The target is a small putative RNA-binding protein from Enterobacterales. The site is a set of strands and their adjoining loops, where exposed backbone lies among aromatic and charged side chains.

Target sequence: MCQLKVRLILADNREERVDDVAHIEVSPDRITLSSLFEPPRELYGFQIKEIDCLRNSVLLEWRAA

The binder is an antibody Fv, which starts as: VH: QVQLVQSGAEVKKPGSSVKVSCKASGGNFRAYILSWVRQAPGQGLEWMGWILPALGTTNYAQKFQGRVIITADESSNTAYMELNSLKSEDTAVYYCAKVKTENENQPGVVYFYGFDIWGQGTMVTVSS VL: DIVLTQTPLSLPVSLGDQASISCRSSQSHLDKWWSSSLHWYLQKPGQSPKLLIYKVSDRASGVPDRFSGSGSGTDFTLKISRVEAEDLGVYFCSQPSPGPRTTFGAGTKLELK

Folding the sequences together gives this model.
């Protein structure tokens, strides 16, 4: 079971962490983070900045126009 | 404590348009997701669409696609719903409602926990 | 879009009764990530709806513990252990789908016999 650690760089440049992410879906208007026991988070205005397979982590950054 | 205050009741003729306002007080308007939900007399709730003010991104229910325009004005903390080509079956109370999310101080992070704050509703009557 | 079917549509009770309201989602296992996103609202006469239960079983702020939600998959239940007068009104379930789009059930009217 893949357990991703997602780091979010918010609009104010603070970092939040979402643990135990099992699924990431990228759509033209959003990125959706899903786990088995929580409702999905839909992220608008974010882009993937880094995928680190050694740490099982993904960095997402607020990039709104 | 966030409050949503809507514009007053309206009486409209078929074929016209209505624009209902929803002013938010408190909280961070830019970080909200604001939805519009209507309720015909004696009927249930019907979701119409939402807007994320920070991005201007909207999503409309298929039934209203092409007739509804949802906008937001960050300078006045106000969202608007415009429904065009009104018919008698559009007679309803129109509510704005805020999506409950985990982080309501930063835009773009939507963790949909339902609608936790509702406006008082705006009655729109369409009659000839 | 998903369809939410509430039963019963009308639930006559006496004060002090236990009440149980069902919500069934047409959403199948194809959208497994969203099944824990079922919410309940109470609309009292003449008022806006108010969030009662979110994420199937979590009570919103100020909601008494006589209200409980349960369920999984496509079948969800709201229970009131002992009905009080302030509980009368119409109960709606709702569920988001990707996008997010929102569906409401048709409502269950809790009313005195």
């Amino acid at each position: 079971m893949c357990q991703l650690k997602v780091r979010l760089i918010l609009a104010d440049n603070r970092e939040e962490r979402v643990d135990d992410v099992a699924h990431i879906e990228v759509s033209p208007d959003r990125i959706t983070l899903s786990s088995l026991f929580e409702p999905p988070r839909e992220l608008y205005g974010f882009q993937i900045k880094e995928i680190d397979c050694l740490r099982n982590s993904v960095l997402l950054e607020w990039r709104a126009a | 404590q966030v409050q949503l205050v809507q514009s007053g009741a309206e009486v409209k003729k078929p074929g016209s348009s209505v624009k209902v306002s929803c002013k938010a007080s408190g909280g961070n308007f830019r970080a909200y997701i604001l939805s519009w939900v209507r309720q015909a007399p004696g009927q249930g709730l019907e979701w119409m669409g939402w807007i994320l003010p920070a991005l201007g991104t909207t999503n409309y229910a298929q039934k209203f696609q092409g007739r509804v325009i949802i906008t937001a004005d960050e300078s006045s903390n106000t969202a608007y719903m415009e429904l065009n080509s009104l018919k008698s079956e559009d007679t309803a109370v129109y509510y704005c409602a805020k999506v409950k999310t985990e982080n309501e101080n930063q835009p773009g992070v939507v963790y949909f926990y339902g609608f936790d704050i509702w406006g008082q509703g705006t009655m729109v009557t369409v009659s000839s | 879009d998903i369809v939410l079917t509430q039963t019963p549509l009308s639930l006559p009770v006496s004060l002090g009764d236990q009440a149980s309201i069902s919500c069934r989602s047409s959403q199948s296992h194809l959208d497994k990530w969203w099944s824990s996103s079922l919410h309940w609202y109470l609309q009292k006469p003449g008022q806006s709806p108010k969030l009662l239960i979110y994420k199937v079983s979590d009570r919103a702020s100020g909601v008494p513990d006589r209200f409980s939600g349960s369920g999984s998959g496509t079948d969800f239940t709201l229970k009131i252990s002992r009905v009080e007068a302030e509980d009368l009104g119409v109960y709606f379930c709702s569920q988001p789908s990707p996008g997010p789009r929102t569906t409401f059930g048709a409502g269950t009217k809790l009313e005195l016999k």

Numbering runs sequentially along each chain, and binder residues are marked VH or VL. At the start, CDR-H3 pairs its backbone with target E42 and Y44, CDR-H2 gathers around Y44, and two CDR-L1 tryptophans reach target H23 and P40.

Every structure and effect on binding here is a prediction model's presumably sensible guess, and none is measured. Each candidate is made from, and compared with, the best design so far, called the template.

## Candidate 1: VH P107D

Problem: What happens when VH P107D puts an acid into CDR-H3?

Solution: The mutation is predicted to diminish binding sharply. The proline rests against target A11 and W62, whereas the aspartate version has no reliable placement on the target. A charge probably suits this nonpolar patch poorly, and the loop may also miss proline's stiffness.

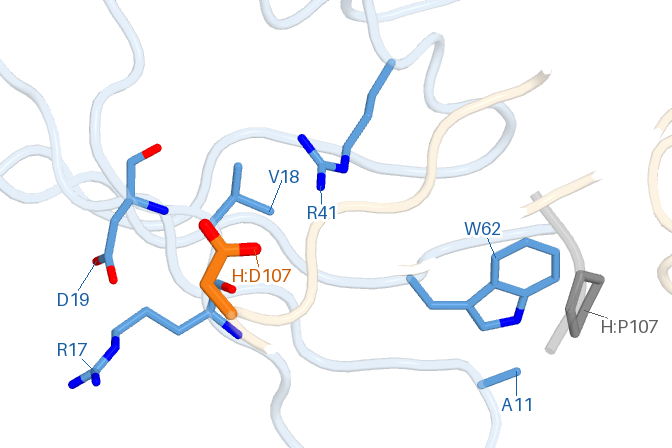
VH P107D overlaid on the template's pose near target A11 and W62, with the old side chain gray, the new one orange and target residues blue. The close-ups each come from a single predicted structure, whose polar contacts are dashed; the text counts only contacts that most of the models share.

## Candidate 2: VH E102D and G108D

Problem: How does CDR-H3 respond to two aspartates, VH E102D and G108D?

Solution: The predicted effect is strongly negative. In the template, VH E102 forms a salt bridge with target R41, and VH G108 shares a backbone hydrogen bond with target Y44. No convincing complex emerges after the change, which could reflect the shorter acid, crowding where the glycine sits, or both.

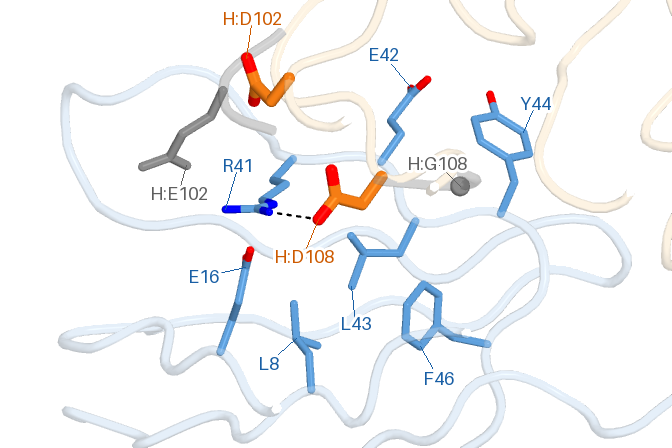
VH E102D and G108D with target R41, L43, Y44 and F46.

## Candidate 3: VH E102L and VL K55D

Problem: What comes of combining VH E102L in CDR-H3 with VL K55D in CDR-L2?

Solution: The pair is predicted to boost binding, and this candidate becomes the template. Salt bridges from VH E102 to target R41 and from VL K55 to target E38 disappear. The leucine only grazes R41, the aspartate keeps little of the lysine's contact with target P39, and VL W33 leaves target A22. These losses do not explain the gain, but they suggest the bridges are dispensable.

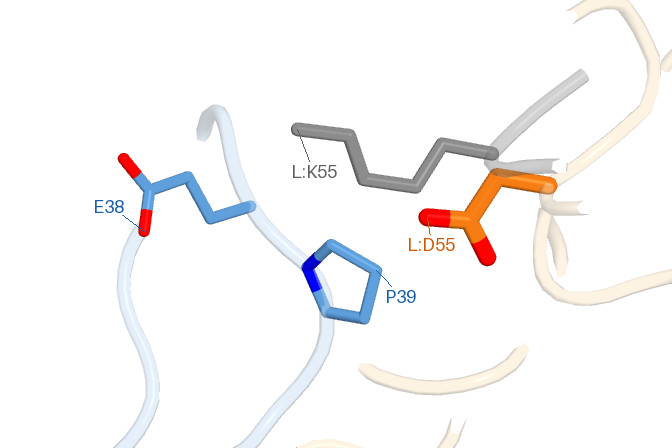
VL K55D beside target E38 and P39.

## Candidate 4: VL P98K

Problem: Does a positive charge in CDR-L3, VL P98K, help or hurt?

Solution: It is predicted to diminish binding. The proline only brushes target R30 and E42, while the lysine forms a salt bridge with target E25. However, VL W33 loses its packing against target S35 and L36, which may cost more than an exposed charge pair returns.

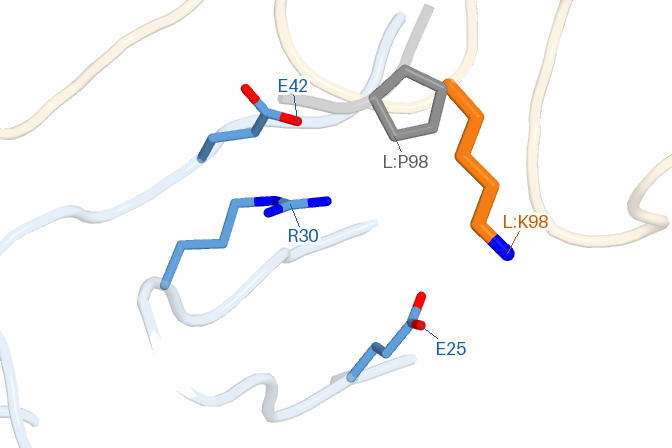
VL P98K among target E25, R30 and E42.

## Candidate 5: VH L52E and VL P98V

Problem: What if VH L52E in CDR-H2 accompanies VL P98V in CDR-L3?

Solution: Predicted binding diminishes greatly, and the binder's position becomes uncertain. In the template, VH L52 lies against target Y44, while VL P98 hardly meets the target. Swapping leucine for an acid beside an aromatic ring is a plausible cause, though neither mutation is tested alone.

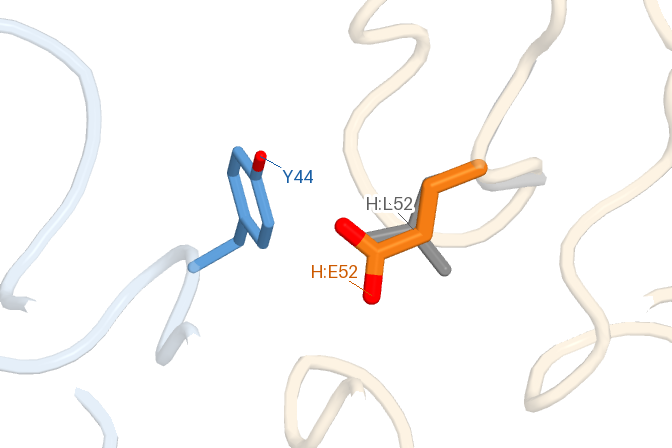
VH L52E next to target Y44.

## Candidate 6: VH N103G and Y111F

Problem: How does trimming polar groups from CDR-H3, with VH N103G and Y111F, play out?

Solution: The predicted effect is negative. Glycine gives up the asparagine's hydrogen bond to target E16. Phenylalanine stays against target R41 but lacks the tyrosine's bond to E38 and contact with P39. VH Q106 also loosens on target D12, and VL G99 loses its bond to target Y44, so the pair may shift the loops more widely.

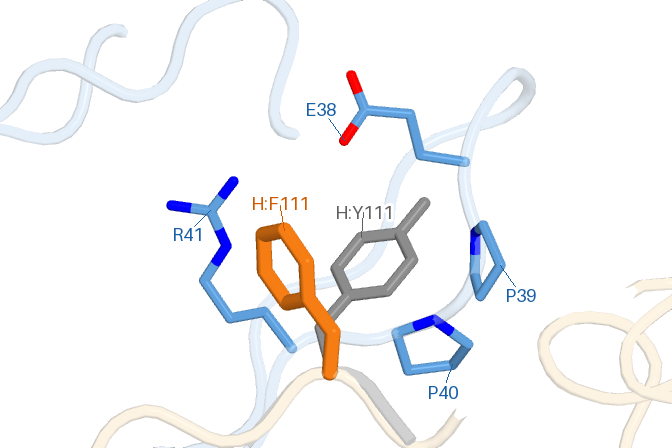
VH Y111F along target E38, P39, P40 and R41.

## Candidate 7: VH P107Q and VL W33S

Problem: What do VH P107Q in CDR-H3 and VL W33S in CDR-L1 do together?

Solution: They are predicted to diminish binding severely, leaving no trustworthy arrangement of the complex. Gone are the proline on target A11 and W62 and the tryptophan covering target H23, S34, S35 and L36. Polar replacements probably cannot reproduce the packing of these rings, although their shares of the loss are unknown.

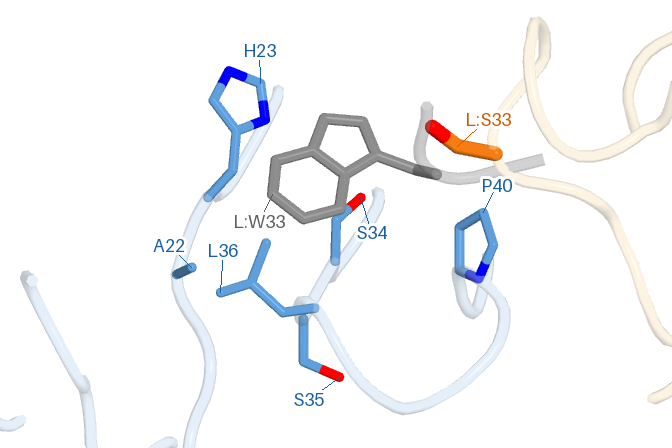
VL W33S facing target H23, S34, S35 and L36.

## Candidate 8: VH G108R and VL D55N

Problem: Which way does the design move with VH G108R in CDR-H3 and VL D55N in CDR-L2?

Solution: A large negative effect is predicted, with no dependable binding geometry. VL D55 only skims target P39, so suspicion falls on VH G108. Its backbone bond to target Y44 requires a close approach, which arginine could obstruct.

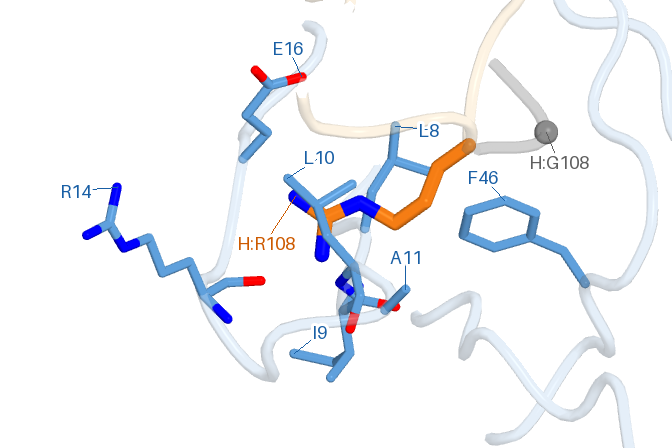
VH G108R overlaid on the template's pose, with target L10, A11, R14 and F46.

## Candidate 9: VH R30A and L55F

Problem: What follows from VH R30A in CDR-H1 plus VH L55F in CDR-H2?

Solution: This combination greatly diminishes predicted binding, and the Fv cannot be placed with confidence. In the template, VH R30 scarcely reaches target W62, but VH L55 nestles among target Y44, G45, W62 and A64. A rigid phenyl ring may be too large there, though losing the arginine could also matter.

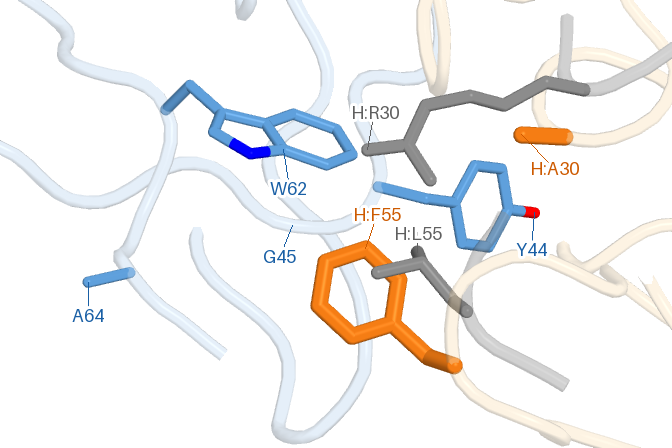
VH L55F and R30A with target Y44, G45, W62 and A64.

## Candidate 10: VH G108D

Problem: What does VH G108D do to CDR-H3 on its own?

Solution: Its predicted effect is strongly negative. The glycine's backbone pairing with target Y44 gives way to an unresolved complex. This mutation alone is enough for a large loss, suggesting that the position needs glycine's small size or unusual backbone freedom.

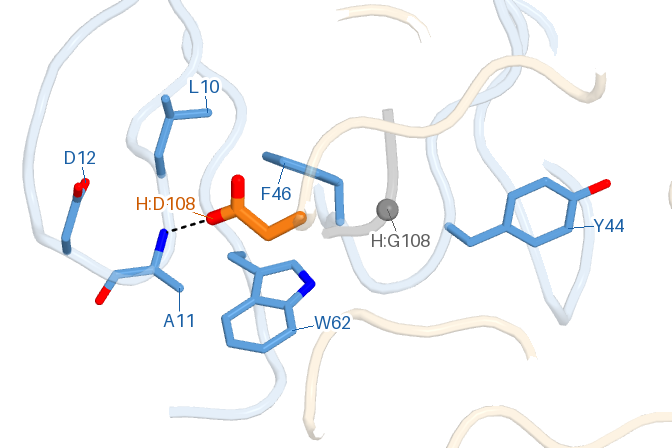
VH G108D near target L10, Y44, F46 and W62.

## Candidate 11: VH G108L and V109L

Problem: How do neighboring leucines in CDR-H3, VH G108L and V109L, fare?

Solution: They are predicted to diminish binding steeply, and no credible fit is found. The template's glycine bonds to target Y44, while its valine sits against target L43 and F46. Acidic, basic and nonpolar replacements of VH G108 now all accompany large losses, which points to shape more than charge. The effect of VH V109L itself remains unknown.

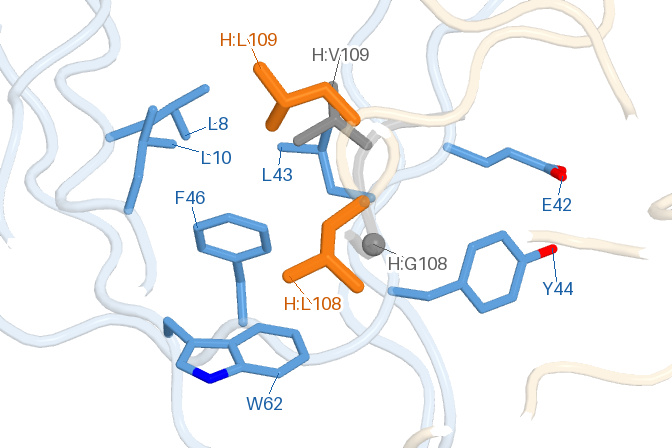
VH G108L and V109L with target L43, Y44 and F46.

## Candidate 12: VH F112P and VL P100L

Problem: What if CDR-H3 gains a proline through VH F112P while CDR-L3 loses one through VL P100L?

Solution: The predicted effect is positive, and both mutations enter the template. VH F112 has no lasting contact, but its proline replacement settles against target P39 and P40. VL P100 only brushes target E42 and Y44, whereas the leucine's backbone hydrogen-bonds to E42. VL W33 also regains target A22. Together, these gains apparently outweigh the contacts that VH Q106 loses with target D12 and VH Y111 with P39.

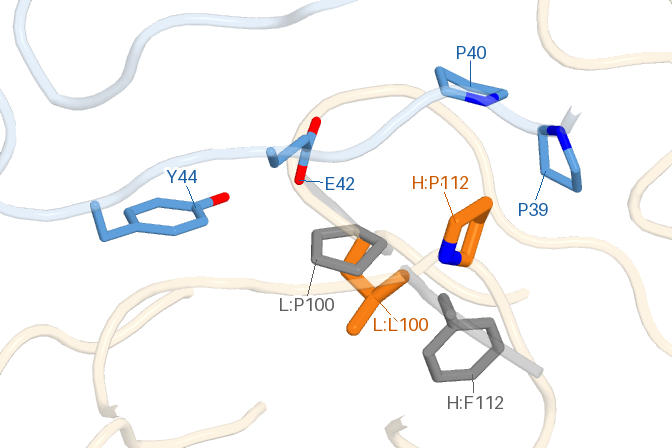
VH F112P and VL P100L with target P39, P40, E42 and Y44.

## Candidate 13: VH V110S and VL W34F

Problem: What is the effect of VH V110S in CDR-H3 alongside VL W34F in CDR-L1?

Solution: Binding is predicted to diminish. Serine keeps the backbone pairing with target E42 and adds a hydrogen bond, but loses valine's packing against E42 and Y44. Phenylalanine preserves the tryptophan's contacts with target P40 and E42, while VL W33 slips off target A22. The missing valine packing is the likelier cause, though it is not isolated.

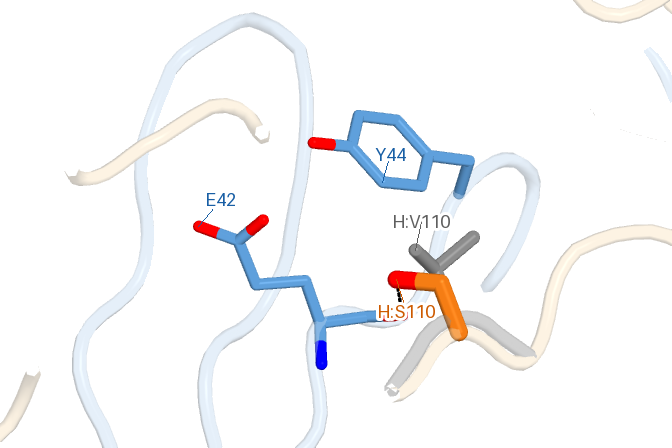
VH V110S beside target E42 and Y44.

## Candidate 14: VH Y111W

Problem: Does a larger ring in CDR-H3, VH Y111W, change anything?

Solution: It is predicted to boost binding and joins the template. Tyrosine both hydrogen-bonds to target R41 and lies against it. Tryptophan keeps only the packing, and VL L100 loses its backbone bond to target E42. The contacts alone do not account for the gain, but a broader aromatic face may better complement arginine's flat, positive end.

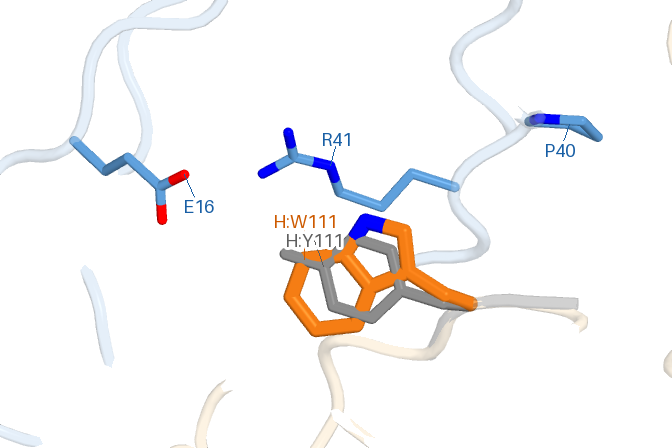
VH Y111W with target E16, P40 and R41.

## Candidate 15: VH Q106V and VL L100H

Problem: Where do VH Q106V in CDR-H3 and VL L100H in CDR-L3 lead?

Solution: The predicted effect is roughly neutral, so the template stays. Valine keeps the glutamine's contact with target L10 and trades its hydrogen bond to D12 for packing. The histidine's backbone bonds to target E42, which the leucine only grazes. These changes may offset each other, or each may matter little.

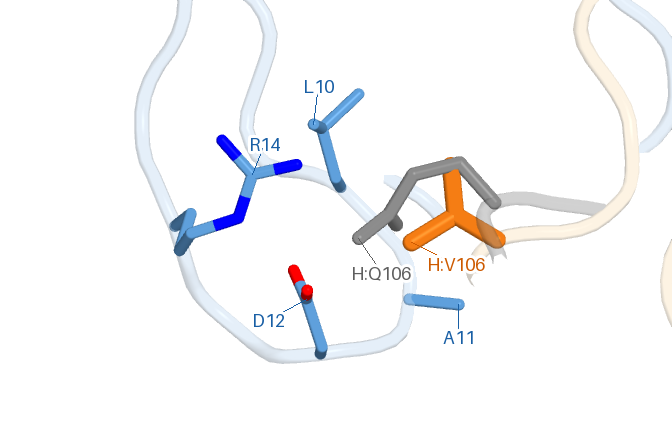
VH Q106V near target L10, A11, D12 and R14.

## The resulting design

Candidate 14 is the best overall, carrying VH E102L, Y111W and F112P with VL K55D and P100L. Together, these are predicted to boost binding greatly over the start, and the interface is modelled with confidence.

Its sequence: VH: QVQLVQSGAEVKKPGSSVKVSCKASGGNFRAYILSWVRQAPGQGLEWMGWILPALGTTNYAQKFQGRVIITADESSNTAYMELNSLKSEDTAVYYCAKVKTLNENQPGVVWPYGFDIWGQGTMVTVSS VL: DIVLTQTPLSLPVSLGDQASISCRSSQSHLDKWWSSSLHWYLQKPGQSPKLLIYDVSDRASGVPDRFSGSGSGTDFTLKISRVEAEDLGVYFCSQPSPGLRTTFGAGTKLELK

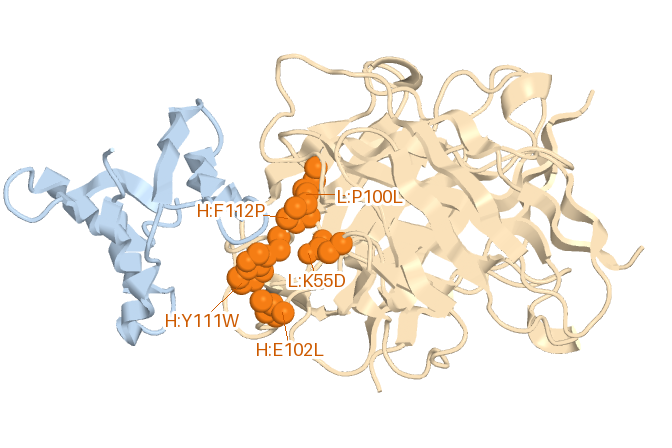
The whole final complex, with the target pale blue, the binder pale orange and side chains that differ from the start as orange spheres.

## What this target wants

The predictions favor a CDR-H3 that pairs backbone to backbone with target Y44 and E42, through VH G108 and V110. Around that pairing they favor compact nonpolar residues: VH P107 against target A11 and W62, VH V109 against L43 and F46, VH V110 against Y44, and VH P112 against P39 and P40. Target R41 is best met by a broad aromatic ring at VH 111.

On the flanks, the favored design keeps VH W50, L52 and L55 around target Y44, VL W33 over target H23, S34 and S35, and an aromatic at VL 34 against target P40 and E42.

The clearest things to avoid are replacing VH G108 and putting an acid at VH 107. Paired mutations also caution against polar residues at VH 52, VH 107, VH 110 and VL 33, and against extra bulk at VH 55. Across this site, the predictions tend to favor close packing over additional salt bridges or side-chain hydrogen bonds.